Researcher: The target is bacterial cystathionine beta-lyase, possibly one domain of it: MNVLSMHALIGAYSSDGRVWMEELKKVLESNINLVYSFFQNEVQGVSLRKPEGTYVVVPNFENWCKVHGRTFDELLRSGVEVGVLWRDGRQFHIPYGIRLALGLPTQKLEEVLHRLKQYVL

The starting binder is a nanobody: QVQLQESGGGLVQAGGSLRLSCAASGTDFRGHPFGWYRQAPGKERELVASIFIERLTKYADSVKGRFTISRDNAKNTVYLQMNSLKPEDTAVYYCAVQKVDFGGTIEFKMYWGQGTQVTVSS

Here is the predicted structure of the unmutated complex.
């Protein structure tokens, strides 16, 4: 169960829900900027598309894998080994894509990206 | 809209210290890359220091060991502590923030403050 599904369900049915959804939206905007800026500024060979809807980002690692001589499965495993919860994009018909959920506190997402930079990418 | 307000510039003698502040408003800027830039007369604007995630910081070689960038997310404010100032540090100092924009394509826009003058006399 992803965090966004739980927040959306809780928030949809009241005026208090509208305020809570606005706060969630601010966190998601911050997290989107964090992830896009990270892959733009700190990593080479990863491409990104405009997010569509569910505040999920699917960076594409095709060029990264070629440049580093690593397979996609090796990349996926290496992130899991350092505690990064990311999901194989092939399950969603996106080869070389890895799905990142943005429904977490920004400080936690910063920790995730730091682990990726230091140990994986 | 996004606004950046620098403060803390001024005149100081060589060897002295100044602390610059950059207050950001408009949106919540947690997770946004910030940088301090400077431009001396007749020269191009150059990066002085930048800060991003988990205190990931970068410094121009000319200021390493003398300048320290930091941020206070609760105040949405970034600082530049400048120690052991030299006359060659004389410049207008600008704060900048990078923000992604999803218009037609993915774009990264830089938003700039108006600048604060730092003058270091010998």
């Amino acid at each position: 169960m992803n965090v966004l599904s739980m927040h959306a369900l809780i928030g949809a049915y009241s005026s208090d829900g509208r305020v809570w959804m606005e706060e969630l939206k601010k966190v998601l905007e911050s997290n989107i900027n964090l992830v896009y800026s990270f892959f733009q500024n700190e990593v080479q060979g990863v491409s990104l598309r405009k997010p569509e809807g569910t505040y999920v980002v699917v960076p594409n690692f095709e060029n990264w894998c070629k440049v580093h001589g690593r397979t996609f499965d090796e990349l996926l495993r290496s992130g899991v080994e350092v505690g990064v919860l990311w999901r194989d994009g092939r399950q969603f018909h996106i080869p070389y894509g890895i799905r990142l959920a943005l429904g977490l506190p920004t400080q936690k997402l910063e920790e995730v990206l730091h682990r990726l930079k230091q140990y994986v990418l | 809209q996004v606004q950046l307000q620098e403060s803390g510039g001024g005149l100081v003698q060589a060897g002295g210290s100044l602390r610059l502040s950059c207050a950001a408003s408009g949106t919540d800027f947690r997770g946004h890359p910030f940088g301090w830039y400077r431009q001396a007369p007749g020269k191009e604007r150059e990066l002085v220091a930048s800060i991003f995630i988990e205190r990931l910081t970068k410094y121009a070689d000319s200021v390493k060991g003398r300048f320290t960038i930091s941020r206070d997310n609760a105040k949405n404010t970034v600082y530049l502590q400048m120690n052991s100032l030299k006359p060659e540090d004389t410049a207008v100092y600008y704060c900048a923030v990078q923000k992604v924009d999803f218009g037609g394509t993915i774009e990264f826009k830089m938003y700039w403050g108006q600048g604060t003058q730092v003058t270091v006399s010998s």

Where do they meet?

Modeller: On a mostly helical surface, numbering each chain sequentially. The binder's CDR2 covers target L34, F38 and E42, CDR1 touches N33 and S37, and CDR3 lies across Y36 and the L48–P51 loop. Structures and outcomes alike are computed, not measured, with each effect reflecting how a predicted interface is rated.

Researcher: What does G31L+I106Y+F108W do?

Modeller: It ranks far worse, with no reliable pose. In the parent sequence, our running best, I106 and F108 both rest against target Y36. Larger aromatics may crowd that patch, though G31L could also contribute.

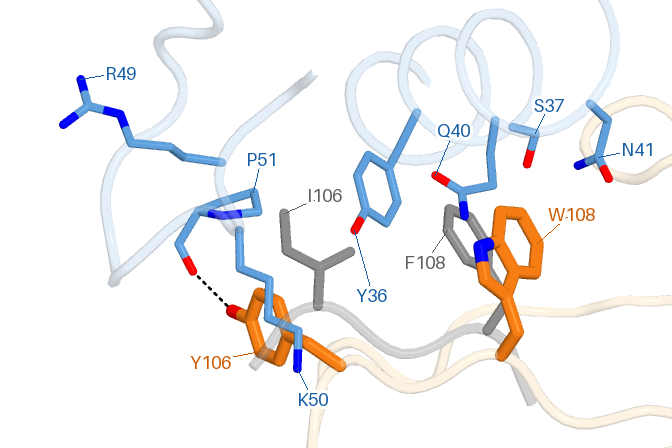
F108W and I106Y near target Y36 and K50, with old side chains gray, new ones orange and target residues blue. Dashes in these pictures mark polar contacts in a single prediction; the description keeps to bonds found in a majority of the models.

Researcher: And P33E+F102L+I106V?

Modeller: This mutant is far inferior by the score, and its placement is uncertain. Binder F102 and I106 normally cover target Y36 and the loop, so shrinking both may loosen the fit. P33E also adds charge where proline met target S37.

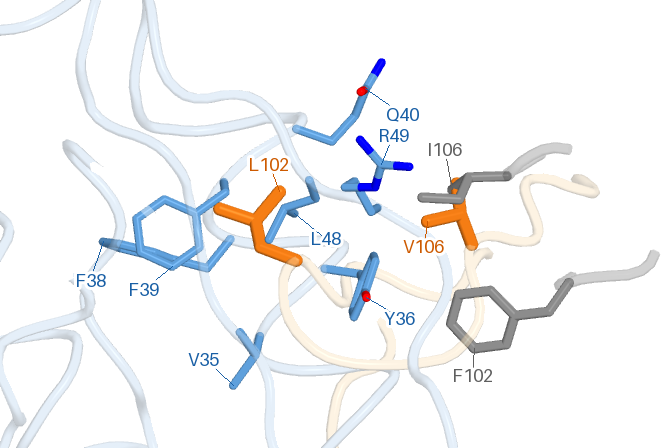
F102L and I106V overlaid on the parent pose, near target Y36 and L48.

Researcher: What about D28I+G31H+F52L?

Modeller: It ranks better and becomes the parent sequence. Binder G31 only grazed the target, whereas histidine reaches target T106 and hydrogen-bonds to E110. Binder L52 keeps phenylalanine's partners, and I28 makes no lasting contact. The histidine plausibly helps, but it isn't tested alone.

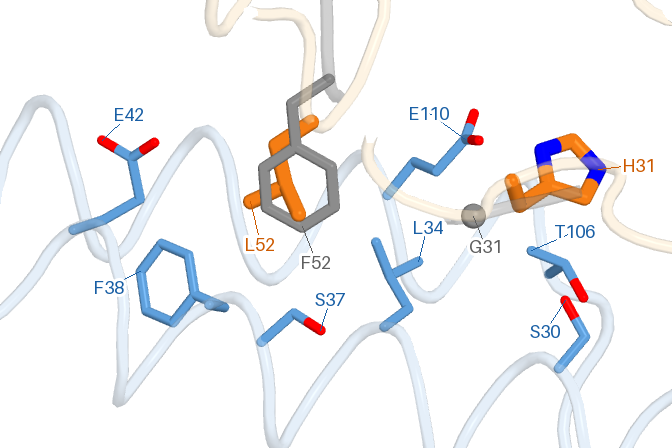
F52L and G31H with target L34, F38, T106 and E110.

Researcher: How does L56V+F102R+I106V fare?

Modeller: It ranks far worse, without a dependable pose. Arginine puts charge where binder F102 touched target I32, Y36 and P51, close to the positive K50. Both valines also shorten contacting side chains, including L56 against target F38.

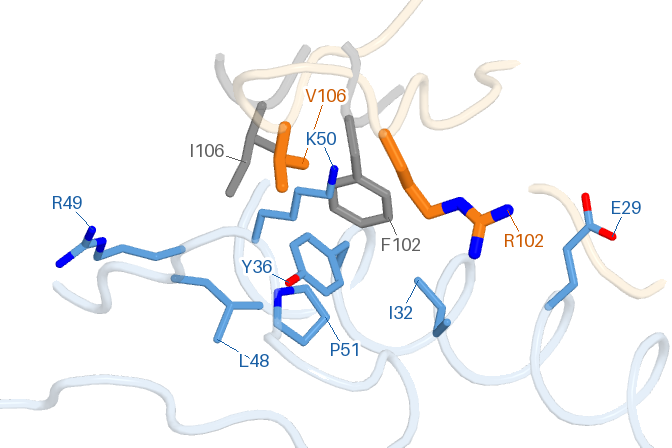
F102R and I106V near target I32, Y36 and K50.

Researcher: Next, I53H+R55S+I106D+F108S?

Modeller: The score puts it far below the parent sequence, and no clear pose emerges. Small polar groups replace the binder's hydrophobic cover on target Y36, a likely cost. The edits also remove binder R55's salt bridge to target E111 and alter I53 beside target L34.

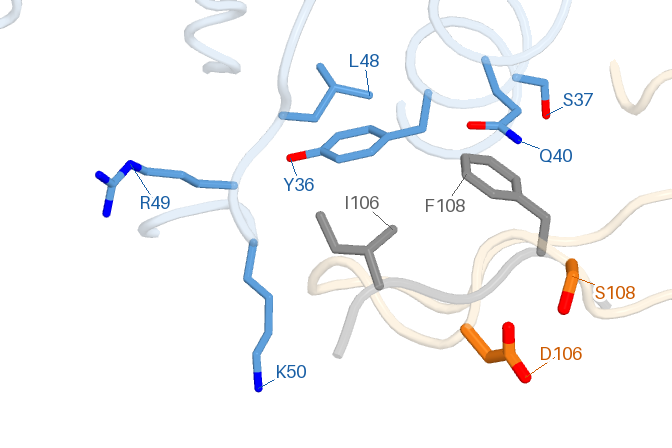
I106D and F108S overlaid on the parent pose, near target Y36 and Q40.

Researcher: What happens with Q98Y+K99L+V100T+I106T?

Modeller: That ranks far worse, with no trustworthy pose. Binder Q98 hydrogen-bonded to target S37 and N41, which tyrosine may be unable to reproduce. The threonines add polarity where V100 and I106 leaned on target Y36.

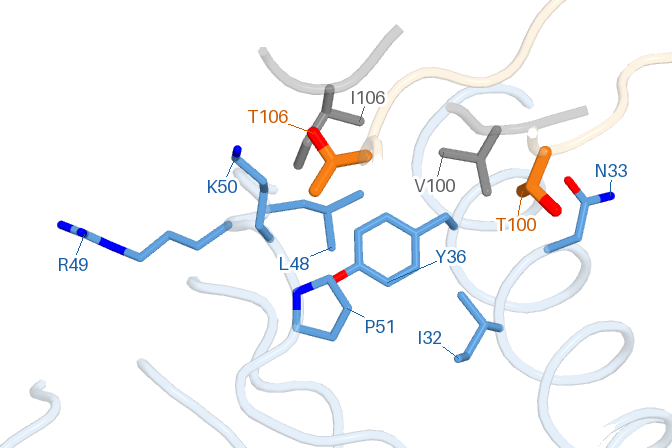
I106T and V100T overlaid on the parent pose, near target N33 and Y36.

Researcher: And Q98Y+K99S+F102D?

Modeller: It is far inferior by the score and cannot be placed confidently. The glutamine is lost again, and aspartate seems ill suited to target I32 and P51. Binder K99 had little contact to lose.

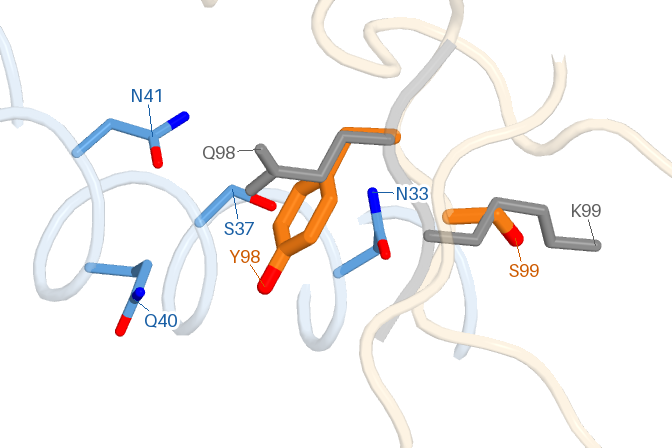
Q98Y and K99S overlaid on the parent pose, near target N33, S37 and N41.

Researcher: What of H31N+R55E+F108L?

Modeller: This ranks far worse, leaving the pose unresolved. Glutamate may repel target E111, formerly binder R55's partner. Histidine's bond to target E110 and the aromatic ring against target Y36 are also at stake.

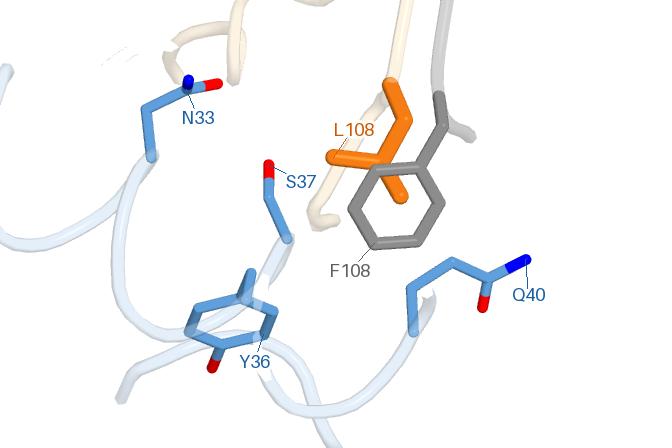
F108L overlaid on the parent pose, near target Y36 and Q40.

Researcher: How about R55L+F102W+G104H?

Modeller: The mutant ranks far worse and has no convincing pose. Binder G104 made a backbone hydrogen bond to target K50, and added bulk at 102 and 104 may distort that turn. Leucine also cannot keep R55's salt bridge.

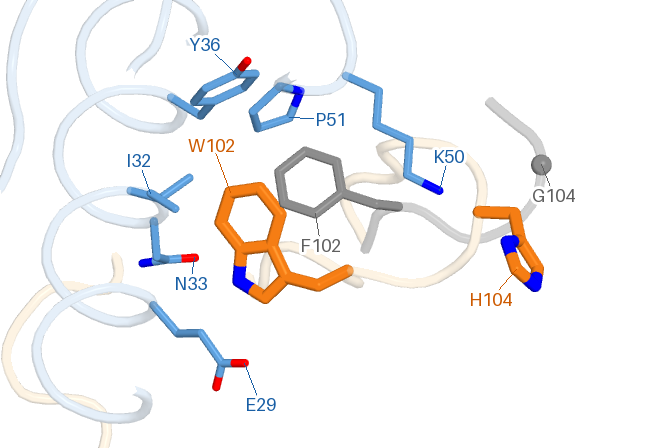
F102W and G104H near target Y36, K50 and P51.

Researcher: What does P33Y+R55S+T57I+F102I give?

Modeller: It is superior by the score, and all these edits carry forward. Tyrosine reaches target N41, where proline touched S37. Serine trades the salt bridge for a hydrogen bond to target H114, so that bridge appears dispensable. Binder I102 keeps phenylalanine's packing partners, suggesting no ring is needed, while I57 stays off the target.

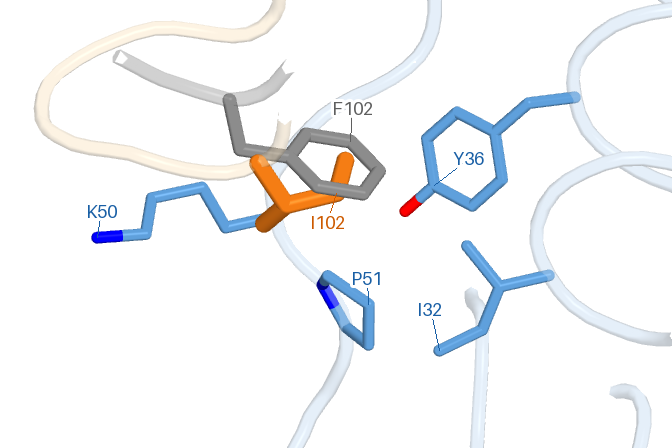
F102I with target I32, Y36, K50 and P51.

Researcher: And F34M+G103E+E107D?

Modeller: It ranks better, giving a new parent sequence. Binder E103 keeps glycine's backbone bond to target K50, and G104 regains its own, lost in the previous mutant. Neither M34 nor D107 has a steady target contact, so the gain may come from loop shape.

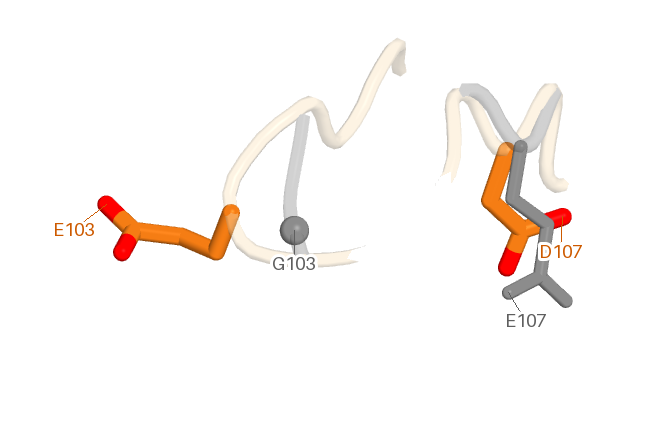
G103E and E107D, with no target residue close enough to draw.

Researcher: What about L56F+E103D+F108L?

Modeller: It is inferior by the score. Binder F56 adds target E42, L113 and H114 to leucine's partners, and L108 keeps its contacts. However, D103 loses the bond to target K50 and S55 leaves target H114, which may outweigh the wider coverage.

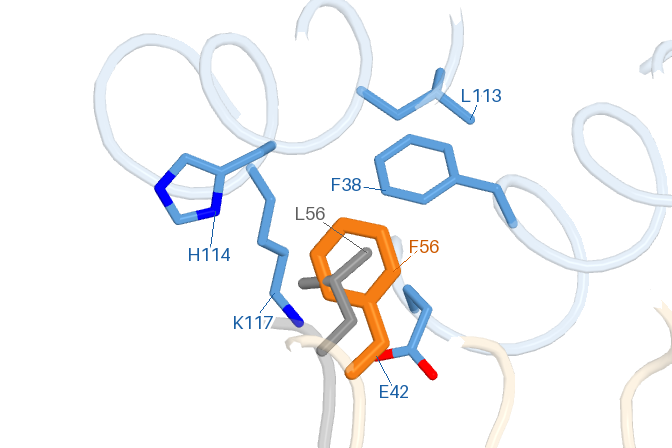
L56F with target F38, E42, L113, H114 and K117.

Researcher: How does F29I+H32L do?

Modeller: This ranks better and takes over as the parent sequence. Leucine lies against target N33 as histidine did, and binder position 29 stays out of contact. The contacts don't explain the improvement.

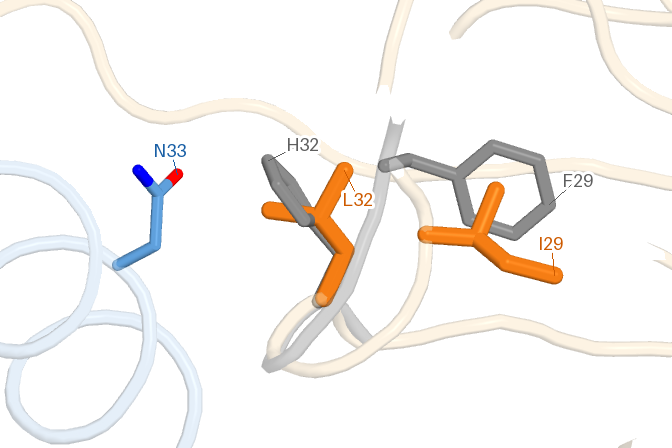
H32L and F29I with target N33.

Researcher: And L52M+I106M?

Modeller: It ranks worse. Binder M52 keeps leucine's partners, but M106 gives up target Y36, L48, R49 and K50 for just P51. Binder V100 also comes off target N33 and Y36, suggesting that isoleucine helps seat CDR3.

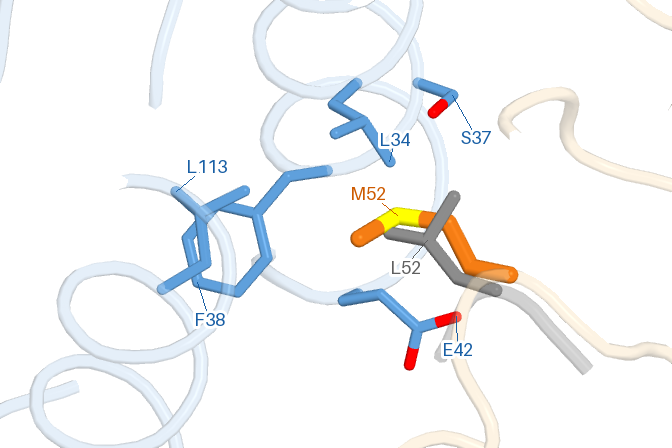
L52M near target L34, S37 and F38.

Researcher: What comes of E103S+T105D+I106G?

Modeller: By the score, it is inferior. Glycine forfeits isoleucine's packing, and S103 loses the bond to target K50. Binder D105 gains a backbone bond to that lysine and D107 a salt bridge, but these apparently cannot replace the hydrophobic contact.

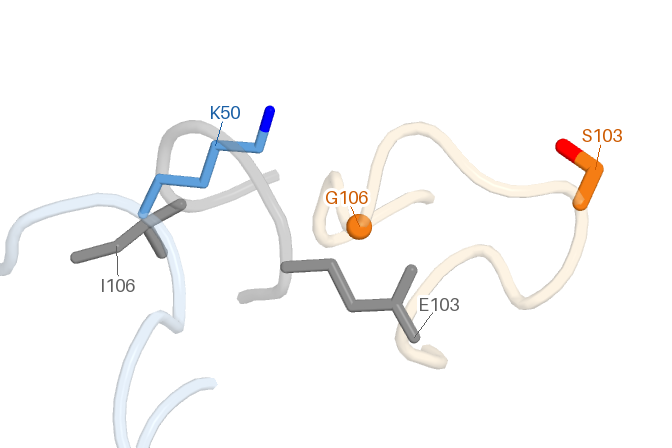
I106G and E103S near target K50, with the old binder overlaid on the new pose.

Researcher: How about H31V+S55Q+E103D?

Modeller: It ranks far worse, with no credible pose. Valine's side chain cannot make the hydrogen bond binder H31 now forms with target S30. The other edits alter residues bonded to target H114 and K50, so the cause is unclear.

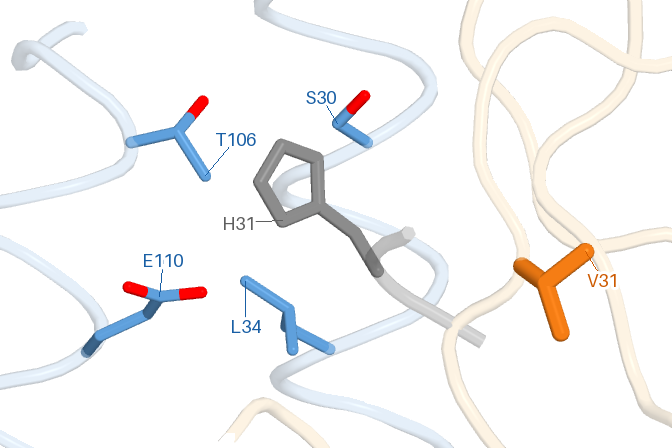
H31V overlaid on the parent pose, near target S30, L34 and T106.

Researcher: And Y33Q+S55N+K58T?

Modeller: That ranks worse. Binder Q33 gains hydrogen bonds to target N41 and E42, but T58 loses lysine's salt bridge to E42 and its bond to the N41 backbone. Binder N55 touches target H114 without serine's hydrogen bond. Those losses probably dominate.

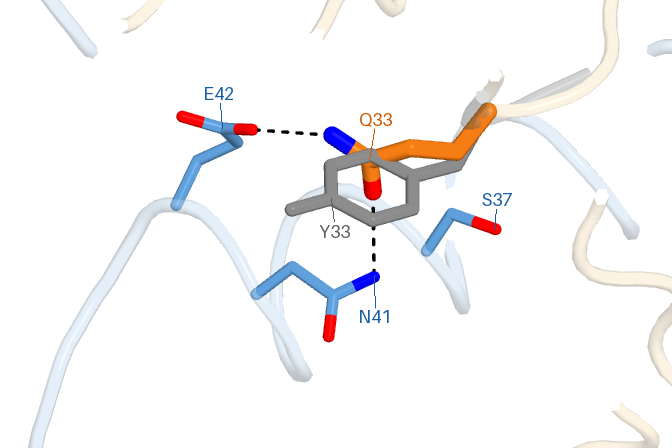
Y33Q with target S37, N41 and E42.

Researcher: Which design is best overall?

Modeller: The one that adds F29I+H32L to the earlier accepted edits. It ranks far better than the start, with a confidently predicted interface: QVQLQESGGGLVQAGGSLRLSCAASGTIIRHLYMGWYRQAPGKERELVASILIESLIKYADSVKGRFTISRDNAKNTVYLQMNSLKPEDTAVYYCAVQKVDIEGTIDFKMYWGQGTQVTVSS

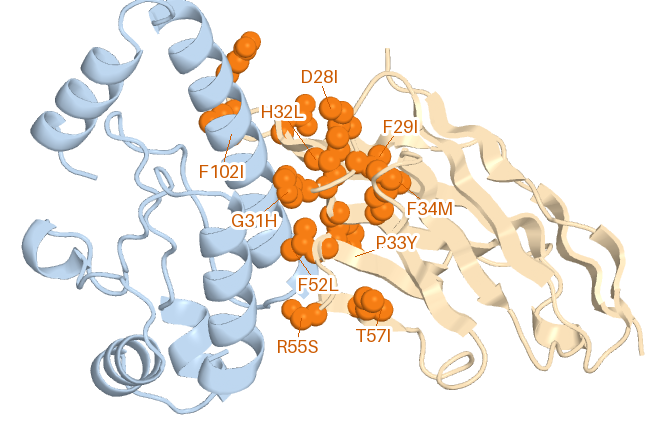
The final complex, target pale blue and binder pale orange, with side chains that differ from the start as orange spheres.

Researcher: So what does this target want from a binder?

Modeller: The predictions favor hydrophobic cover on target Y36 and the neighboring loop, from binder V100, I102, I106 and F108. Every mutant changing I106 or F108 ranks worse, although none changes either alone. The backbone of binder residues 102–104 should stay positioned to hydrogen-bond with target K50.

Along the helices, they favor binder leucines at 52 and 56 against target F38, tyrosine at 33 against N41, and well-placed polar groups. These are binder H31 near target S30 and T106, Q98 at S37 and N41, S55 at H114, and K58 opposite E42.

They disfavor charged or oversized side chains at binder 102 and 106, and trading established packing for new polar contacts. Because the edits come in groups, each preference remains an inference.